# Nanobody mutations at the surface of a molybdenum cofactor assembly chaperone

An aspartate stands out at this site, a negative charge on a helix among leucines and a phenylalanine. It belongs to the target, a bacterial nitrate reductase molybdenum cofactor assembly chaperone. Nothing here is measured: structures and outcomes alike are computed predictions.

Target sequence: MKDTYALIAELWCSPPETDTEREEIKHDAEKVVERLKSTDEEIVTLLSRFLRENAISEEDYIDLFELEPQCPLYLGSHTYDEPKTCANAAVSDRNGYMIELVGIYKHFGQKLDGKELPDYLPLMVDFLSLTAESKDDPVRDKLIREYFLPFLPPMRSRLEELKTPYLYLLDALEKVVNVELKTQPQP

Starting nanobody: QVQLQESGGGLVQPGGSLRLSCIASGRNLLIRTMGWFRQVPGKERTFVSGIRLLISFAYYVNSVKGRFTISRDRAKNTVYLQMNSLKPEDTAVYYCAADTLSGEPEYWGQGTQVTVSS

Backbone model:
């Protein structure tokens, strides 16, 4: 699961500028997927389909996810409304969400350097990779069940509307998380 | 193959500063983590600092926390180690290292000497 999370996090990042570099990344990602094919056939199928069908340019990636994005990569932005008043801006629910995430990262000895928000999806997935060996820690379980999975459905709806191969990447991510949750002993 | 090239080492007085650079070149291999180790002659290499390239999570050995800062330039595949308030015990050969997801072995640079001396 550690390598699966790490690959998904990397695949959600901006593609390189050139076709040659994009093909090199694709070949390297295919090596990782090949290593995973004994773990879960559906996850491998979804990742392979993403790699086959995703040919997004850097410019189209920025339009999709980054600059005035069609689908923001910040989980809180899909769930929480923008404040309607200056007083609401000071006490936004998304800020509360991000504070909880920072506390969870600190529990695992991680401090953000301030360059990225704590609800950035690739960051959260890479954190799941980093902490995959702590799957019995109740704080990791809280992250997944309370602050991660419930925030995916609005993003899924936007990806479905956009008809982008990133829907397959999201499907793989949800499958990995659900496989992990089914293998955990219930307290 | 990934090749790592360090630069920025040298001689500096106690309390001084240096910035090390590590440039990754060659085939793109989904590099996950880059970092720095250091080695004093006759001893094993020891961890100094590392960074997860995707999310910029930085790690430090306790002896350098607050004095060293690791960072990256996303556009240049380059990682920096800013070393401030240098002490004589920081004298070592500093090696850049990288870890990848593609199943390639761990990669090492050839090292750069840092000497902190009056």
């Amino acid at each position: 699961m550690k390598d699966t999370y790490a690959l998904i996090a990397e695949l959600w990042c901006s593609p390189p500028e050139t076709d040659t570099e994009r093909e090199e990344i694709k070949h390297d990602a295919e090596k990782v997927v090949e290593r995973l094919k004994s773990t879960d056939e559906e996850i491998v199928t979804l990742l392979s389909r993403f790699l086959r069908e995703n040919a997004i340019s850097e410019e189209d990636y920025i339009d999709l996810f980054e600059l005035e994005p069609q689908c923001p990569l910040y989980l809180g932005s899909h769930t929480y409304d923008e404040p309607k008043t200056c007083a609401n801006a000071a006490v936004s629910d998304r800020n509360g969400y991000m504070i909880e995430l920072v506390g969870i990262y600190k529990h695992f000895g991680q401090k953000l350097d301030g360059k990225e928000l704590p609800d950035y999806l690739p960051l959260m997935v890479d954190f799941l990779s980093l902490t995959a060996e702590s799957k019995d820690d109740p704080v990791r379980d809280k992250l997944i069940r309370e602050y991660f999975l419930p925030f995916l459905p609005p993003m899924r709806s936007r990806l479905e509307e956009l008809k982008t191969p990133y829907l397959y990447l999201l499907d793989a991510l949800e499958k990995v998380v659900n496989v992990e949750l089914k293998t955990q002993p219930q307290p | 193959q990934v090749q790592l090239q360090e630069s920025g080492g040298g001689l500096v007085q106690p309390g001084g500063s240096l910035r090390l650079s590590c440039i990754a070149s060659g085939r793109n291999l989904l590099i996950r983590t880059m970092g720095w180790f250091r080695q004093v002659p006759g001893k094993e290499r020891t961890f100094v600092s590392g960074i997860r390239l995707l999310i910029s999570f930085a790690y430090y050995v306790n002896s350098v926390k607050g004095r060293f800062t690791i960072s990256r330039d996303r556009a240049k595949n380059t990682v920096y180690l800013q070393m401030n308030s240098l002490k004589p015990e920081d004298t070592a050969v500093y090696y850049c290292a990288a870890d990848t997801l593609s199943g390639e072995p761990e990669y090492w640079g050839q090292g750069t000497q840092v000497t902190v001396s009056s």

Numbering is sequential along each chain, without an antibody scheme. The nanobody's CDR2 loop covers that aspartate, target Asp126, and its neighbours, while CDR1 and CDR3 meet the N-terminal helices. Each candidate mutates the baseline, the best nanobody so far.

## Candidate 1: R52S

Arg52 in CDR2 forms a salt bridge with target Asp126. Replacing it with serine is predicted to diminish binding. No reliable pose emerges, which suggests that the starting interface depends on this arginine.

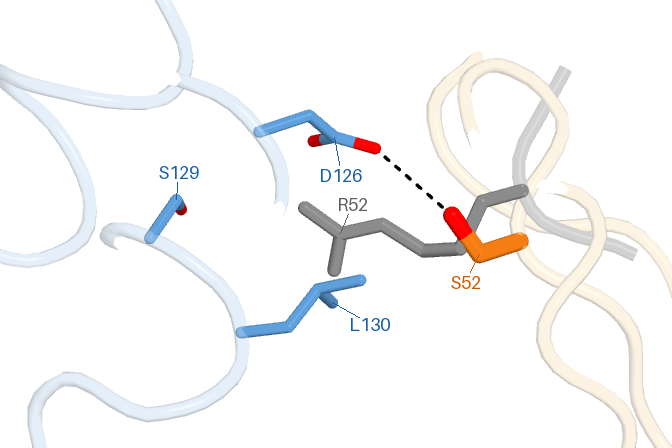
R52S beside target Asp126, Ser129 and Leu130, with the old side chain gray, the new one orange and target residues blue. In every panel, a dashed line is a polar contact in that particular model; some don't hold up in repeat predictions, and the text doesn't count them.

## Candidate 2: R27Y, L29R

In CDR1, Arg27 rests on target Glu24 and pairs with Asp28, close to the like charge of target Lys31. Leu29 only grazes target Asp28. The candidate is inferior by the score, and its placement is uncertain. Losing the salt bridge may contribute, but the two mutations are not separated.

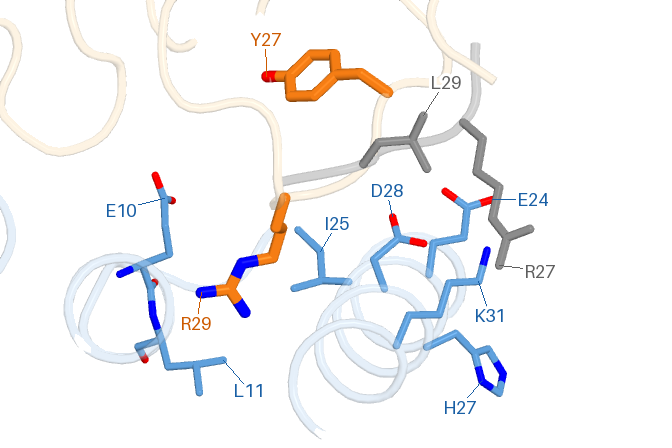
R27Y and L29R overlaid on the baseline pose, near target Glu24, Ile25, Asp28 and Lys31.

## Candidate 3: A58S

Ala58 in CDR2 has no persistent contact with the target. The predicted effect of adding a hydroxyl is negative. The complex cannot be modelled with confidence, and the contacts do not explain why.

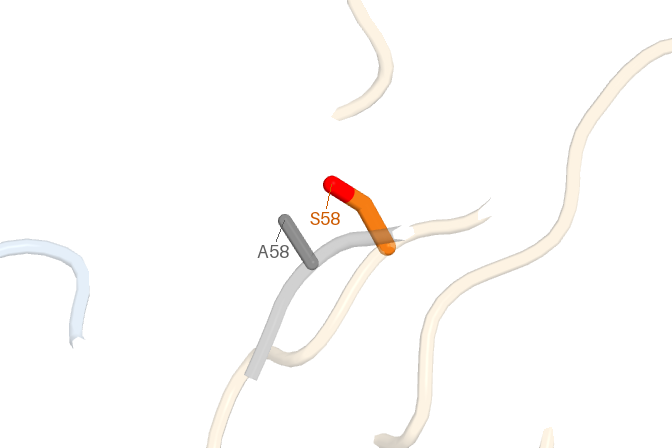
A58S, with no target residue close enough to draw.

## Candidate 4: S102G

Ser102 in CDR3 lies against target Asp28. Glycine is inferior by the score and yields no dependable pose. With the rest of the nanobody unchanged, perhaps nothing compensates for the lost contact and added flexibility.

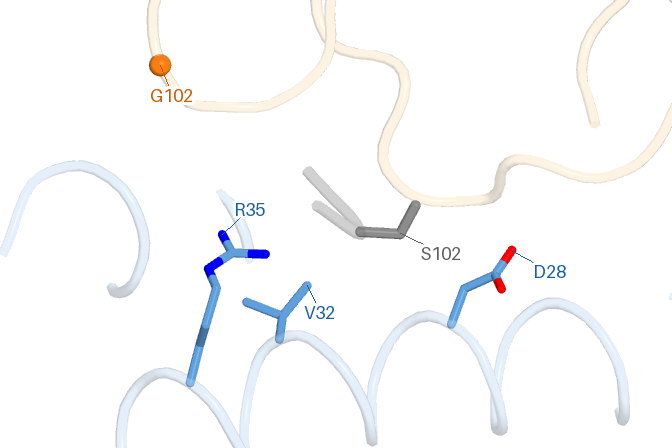
S102G overlaid on the baseline pose, near target Asp28, Val32 and Arg35.

## Candidate 5: N28Y, L29G, S102G

Binder Asn28 sits on target Ile25, while Leu29 brushes target Asp28 and Ser102 rests against it. The predicted effect is about neutral, so the baseline stays. The new residues make little contact, but binder Leu30 gains target Glu10, and binder Leu101 reaches target Leu7 and Val32. This packing may offset the losses.

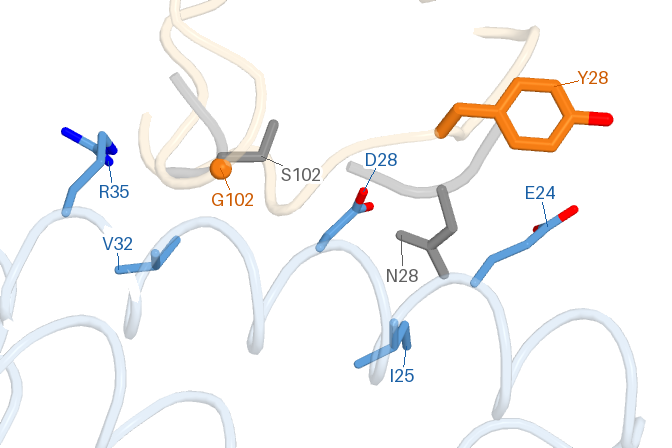
N28Y and S102G with target Glu24, Ile25, Asp28, Val32 and Arg35.

## Candidate 6: R52F, L54V, S102A

Binder Arg52 pairs with target Asp126, Leu54 covers target Ala9, Cys13, Pro122 and Asp126, and Ser102 meets target Asp28. Together the mutations are predicted to diminish binding. The pose is unresolved; removing a charge pair while shortening a well-packed leucine plausibly loosens CDR2.

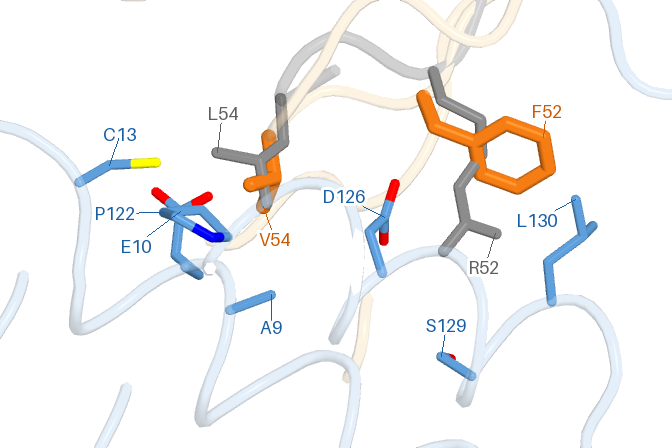
R52F and L54V with target Ala9, Cys13, Pro122 and Asp126.

## Candidate 7: R27D, R32L

Binder Arg27 forms its salt bridge with target Asp28, and Arg32, also in CDR1, skims target Lys2, Asp3 and Ala6. The predicted effect is strongly negative, with no trustworthy pose. Repulsion is a possible cause, since CDR1 loses both arginines and gains a carboxylate where it faces an acidic helix.

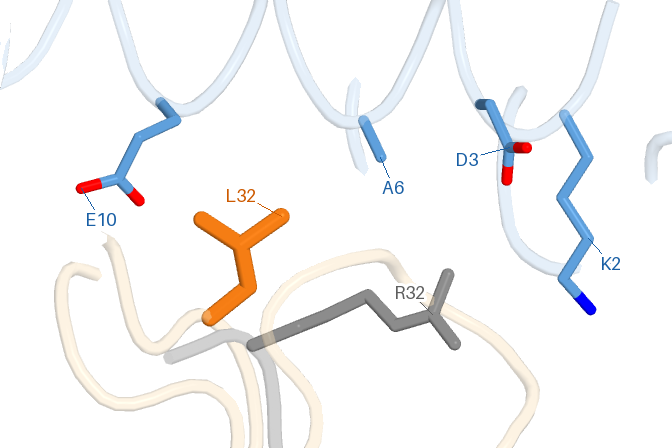
R32L with target Lys2, Asp3, Ala6 and Glu10.

## Candidate 8: I31V, R52Q

Ile31 in CDR1 hardly reaches target Glu10, whereas Arg52 pairs with target Asp126. By the score, this candidate is inferior. It cannot be placed reliably, and the missing salt bridge is again a suspect, although I31V may contribute.

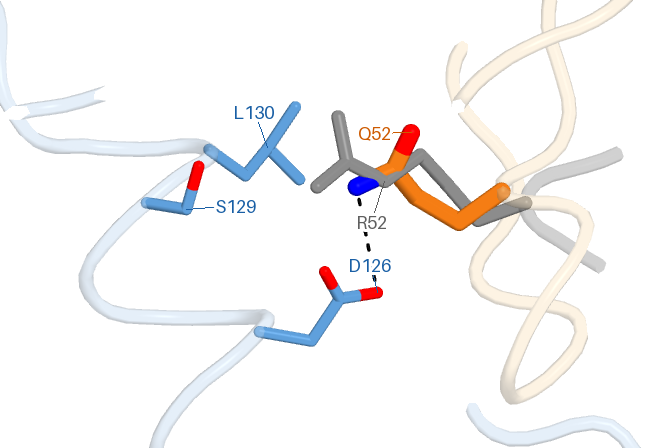
R52Q with target Asp126, Ser129 and Leu130.

## Candidate 9: L29R, S56G, S102G

Binder Leu29 and Ser56 lightly touch target Asp28 and Asp113, respectively, and Ser102 leans on target Asp28. The combination is predicted to boost binding and becomes the baseline.

Arg29 now forms a salt bridge with target Glu21 and lies on Ile25, which binder Asn28 releases. Gly102 takes over from Leu101 the backbone hydrogen bond to target Arg35. Framework Arg74 pairs with target Glu10, and framework Arg72 with target Asp113, despite nearby Lys115. The new charge pairs probably help, but context matters: S102G alone and L29R with R27Y are both inferior.

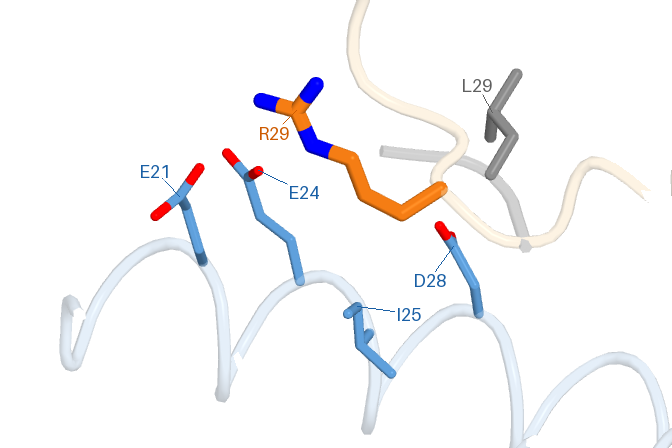
L29R with target Glu21, Glu24, Ile25 and Asp28.

## Candidate 10: I55R, F57V, G102H

In CDR2, Ile55 contacts target Leu123 and Asp126, and Phe57 nestles among target Tyr105, Gln110, Lys111, Leu112, Phe127 and Leu130. The Gly102 backbone bonds to target Arg35. This candidate is far inferior by the score and has no settled pose. Adding charge and removing an aromatic ring likely disrupts the hydrophobic packing, and histidine could also crowd CDR3.

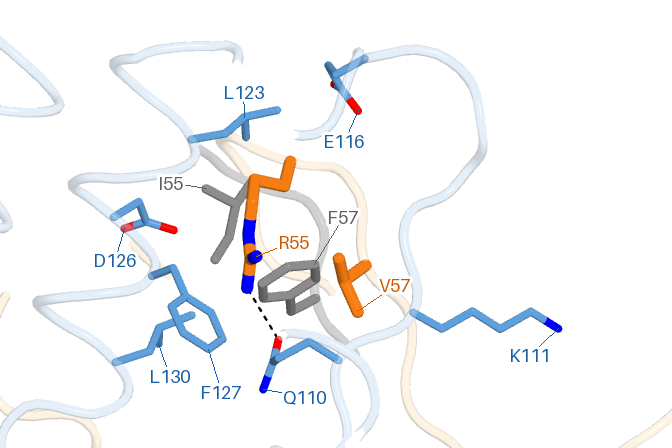
I55R and F57V with target Gln110, Leu123, Asp126, Phe127 and Leu130.

## Candidate 11: I55M

Binder Ile55 lies against target Leu123 and Asp126. With methionine the predicted effect is strongly positive, and the mutation joins the baseline.

Met55 keeps both contacts and extends to target Tyr120 and Pro122, the latter given up by binder Leu54. Binder Phe57 adds target Leu123 and Asp126, and Arg52 settles against target Ser129. The longer, unbranched side chain seems to follow this largely nonpolar surface better than isoleucine can.

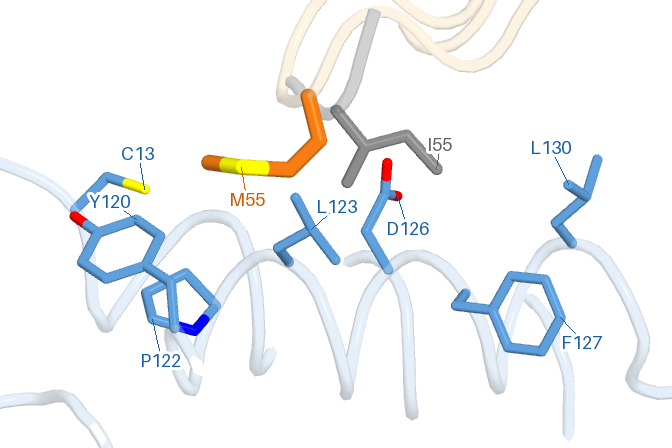
I55M with target Tyr120, Pro122, Leu123 and Asp126.

## Candidate 12: G103E

Gly103 in CDR3 makes only glancing contact with target Asp3. Glutamate leaves predicted binding about the same and is not retained. It brushes target Arg35 without forming a salt bridge, which may be why the charge adds little.

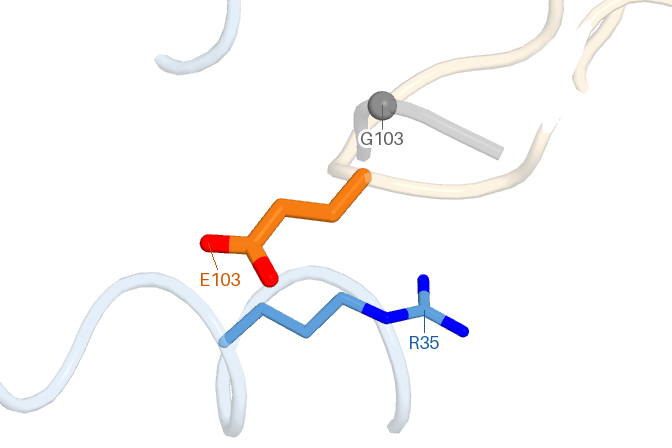
G103E with target Arg35.

## Candidate 13: R52S, L101I

Binder Arg52 pairs with target Asp126, hydrogen-bonds to Ser129 and lies against both Ser129 and Leu130. Leu101 in CDR3 covers target Ala6 and Leu7. The candidate is superior by the score, and both mutations enter the baseline.

Ser52 hydrogen-bonds to target Asp126 and retains Leu130, while Ile101 adds target Asp3 and Val32. Binder Ala58 gains a backbone-to-backbone hydrogen bond with target Lys111, and binder Phe57 and Tyr59 reach target Tyr105 and Gly109, respectively. Binder Arg32 loses a salt bridge to target Asp3, and Leu54 and Phe57 withdraw from target Asp126.

R52S alone is inferior in the starting nanobody, so the packing supplied by I55M, L101I or the other retained mutations may make the arginine dispensable.

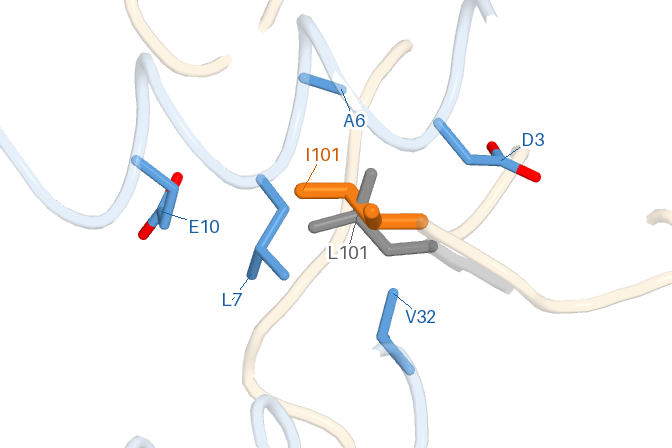
L101I with target Asp3, Ala6, Leu7, Glu10 and Val32.

## Candidate 14: T100V

Thr100 in CDR3 just reaches target Asp3. Valine is roughly equal by the score, and the baseline stands. Its contact is equally faint, suggesting a peripheral position, although binder Leu30 loses target Ala29.

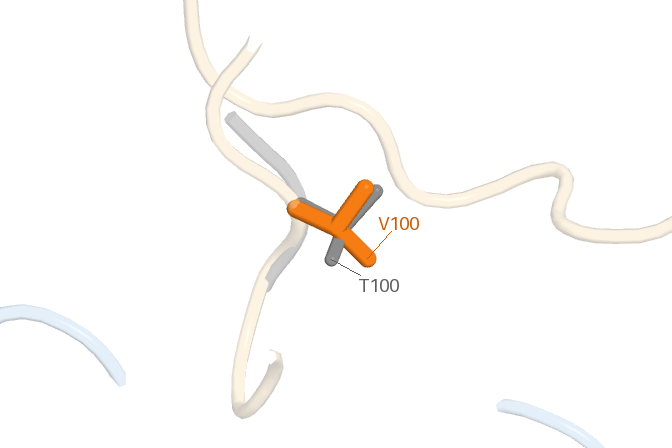
T100V, with no target residue close enough to draw.

## Candidate 15: D99E

Asp99 in CDR3 grazes target Lys2. Lengthening it has an essentially neutral predicted effect, and the mutation is not kept. Glu99 does form a salt bridge with that lysine, but the cost of ordering and desolvating flexible side chains may cancel the gain.

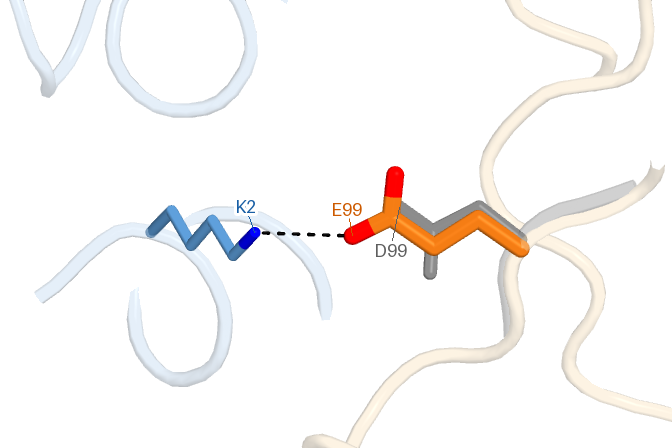
D99E with target Lys2.

## Candidate 16: N28T

Binder Asn28 now has only marginal contact with target Asp28. Predicted binding hardly changes, so the baseline holds. Thr28 finds no lasting partner, binder Arg29 loses a backbone hydrogen bond to target Asp28, and binder Leu30 leaves target Glu10 and Ala29. The contacts do not explain why these losses are tolerated.

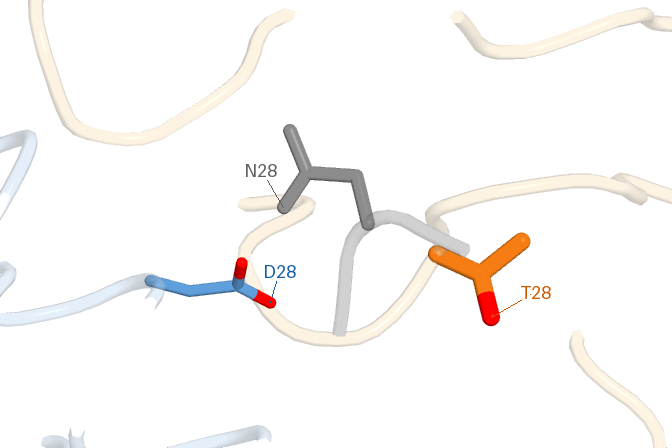
N28T with target Asp28.

## Candidate 17: T33V, T100V, E104D

Binder Thr33, Thr100 and Glu104 skim target Leu130, Asp3 and Arg35, respectively. The candidate is about level by the score and is not adopted. Both valines keep faint contacts, Asp104 has no stable partner, and binder Asp99 pairs with target Lys2. These edge positions apparently matter little.

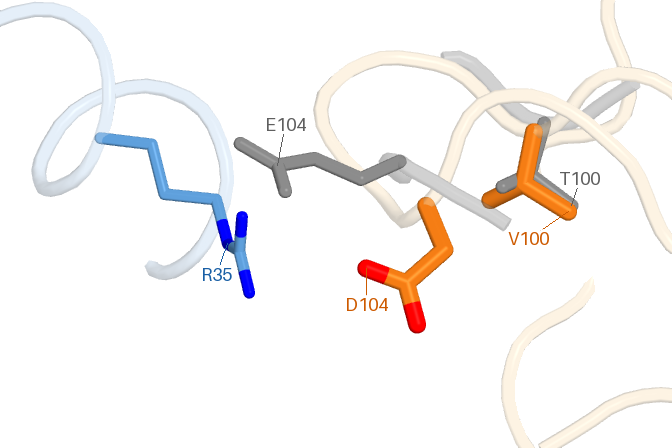
E104D and T100V with target Arg35.

## What the predictions favor

Candidate 13 is the best overall and is far superior to the starting nanobody by the score. It carries L29R, R52S, I55M, S56G, L101I and S102G, and its interface is predicted with confidence.

Final nanobody: QVQLQESGGGLVQPGGSLRLSCIASGRNRLIRTMGWFRQVPGKERTFVSGISLLMGFAYYVNSVKGRFTISRDRAKNTVYLQMNSLKPEDTAVYYCAADTIGGEPEYWGQGTQVTVSS

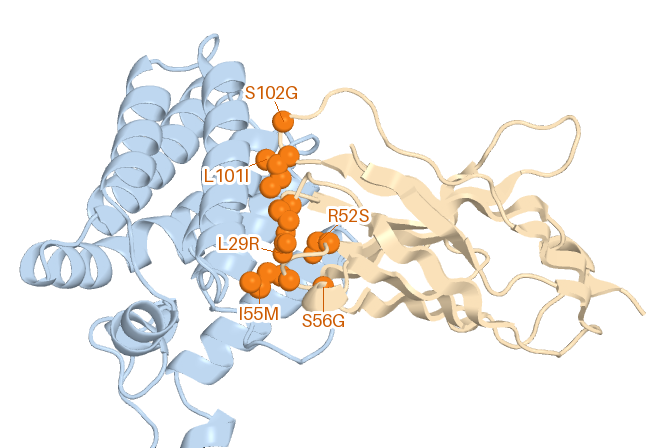
The final complex, with the target pale blue, the binder pale orange and side chains that differ from the start as orange spheres.

The predictions favor a hydrophobic CDR2: leucine at 54 against target Ala9 and Cys13, flexible methionine at 55 against target Tyr120, Pro122 and Leu123, and an aromatic ring at 57 among target Tyr105, Leu112, Phe127 and Leu130. Position 52 suits a polar partner for target Asp126, with serine sufficing only alongside the other retained mutations.

Around this core, they favor arginines at binder positions 29, 72 and 74 facing target carboxylates, aliphatic side chains at 30 and 101 on the N-terminal helices, and, in this context, glycine at 102 with its backbone bonded to target Asp3 and Arg35. They disfavor combinations that make CDR1 more acidic or that shrink or charge the hydrophobic residues of CDR2. Conservative changes at the rim, even one that adds a salt bridge, bring no clear predicted gain.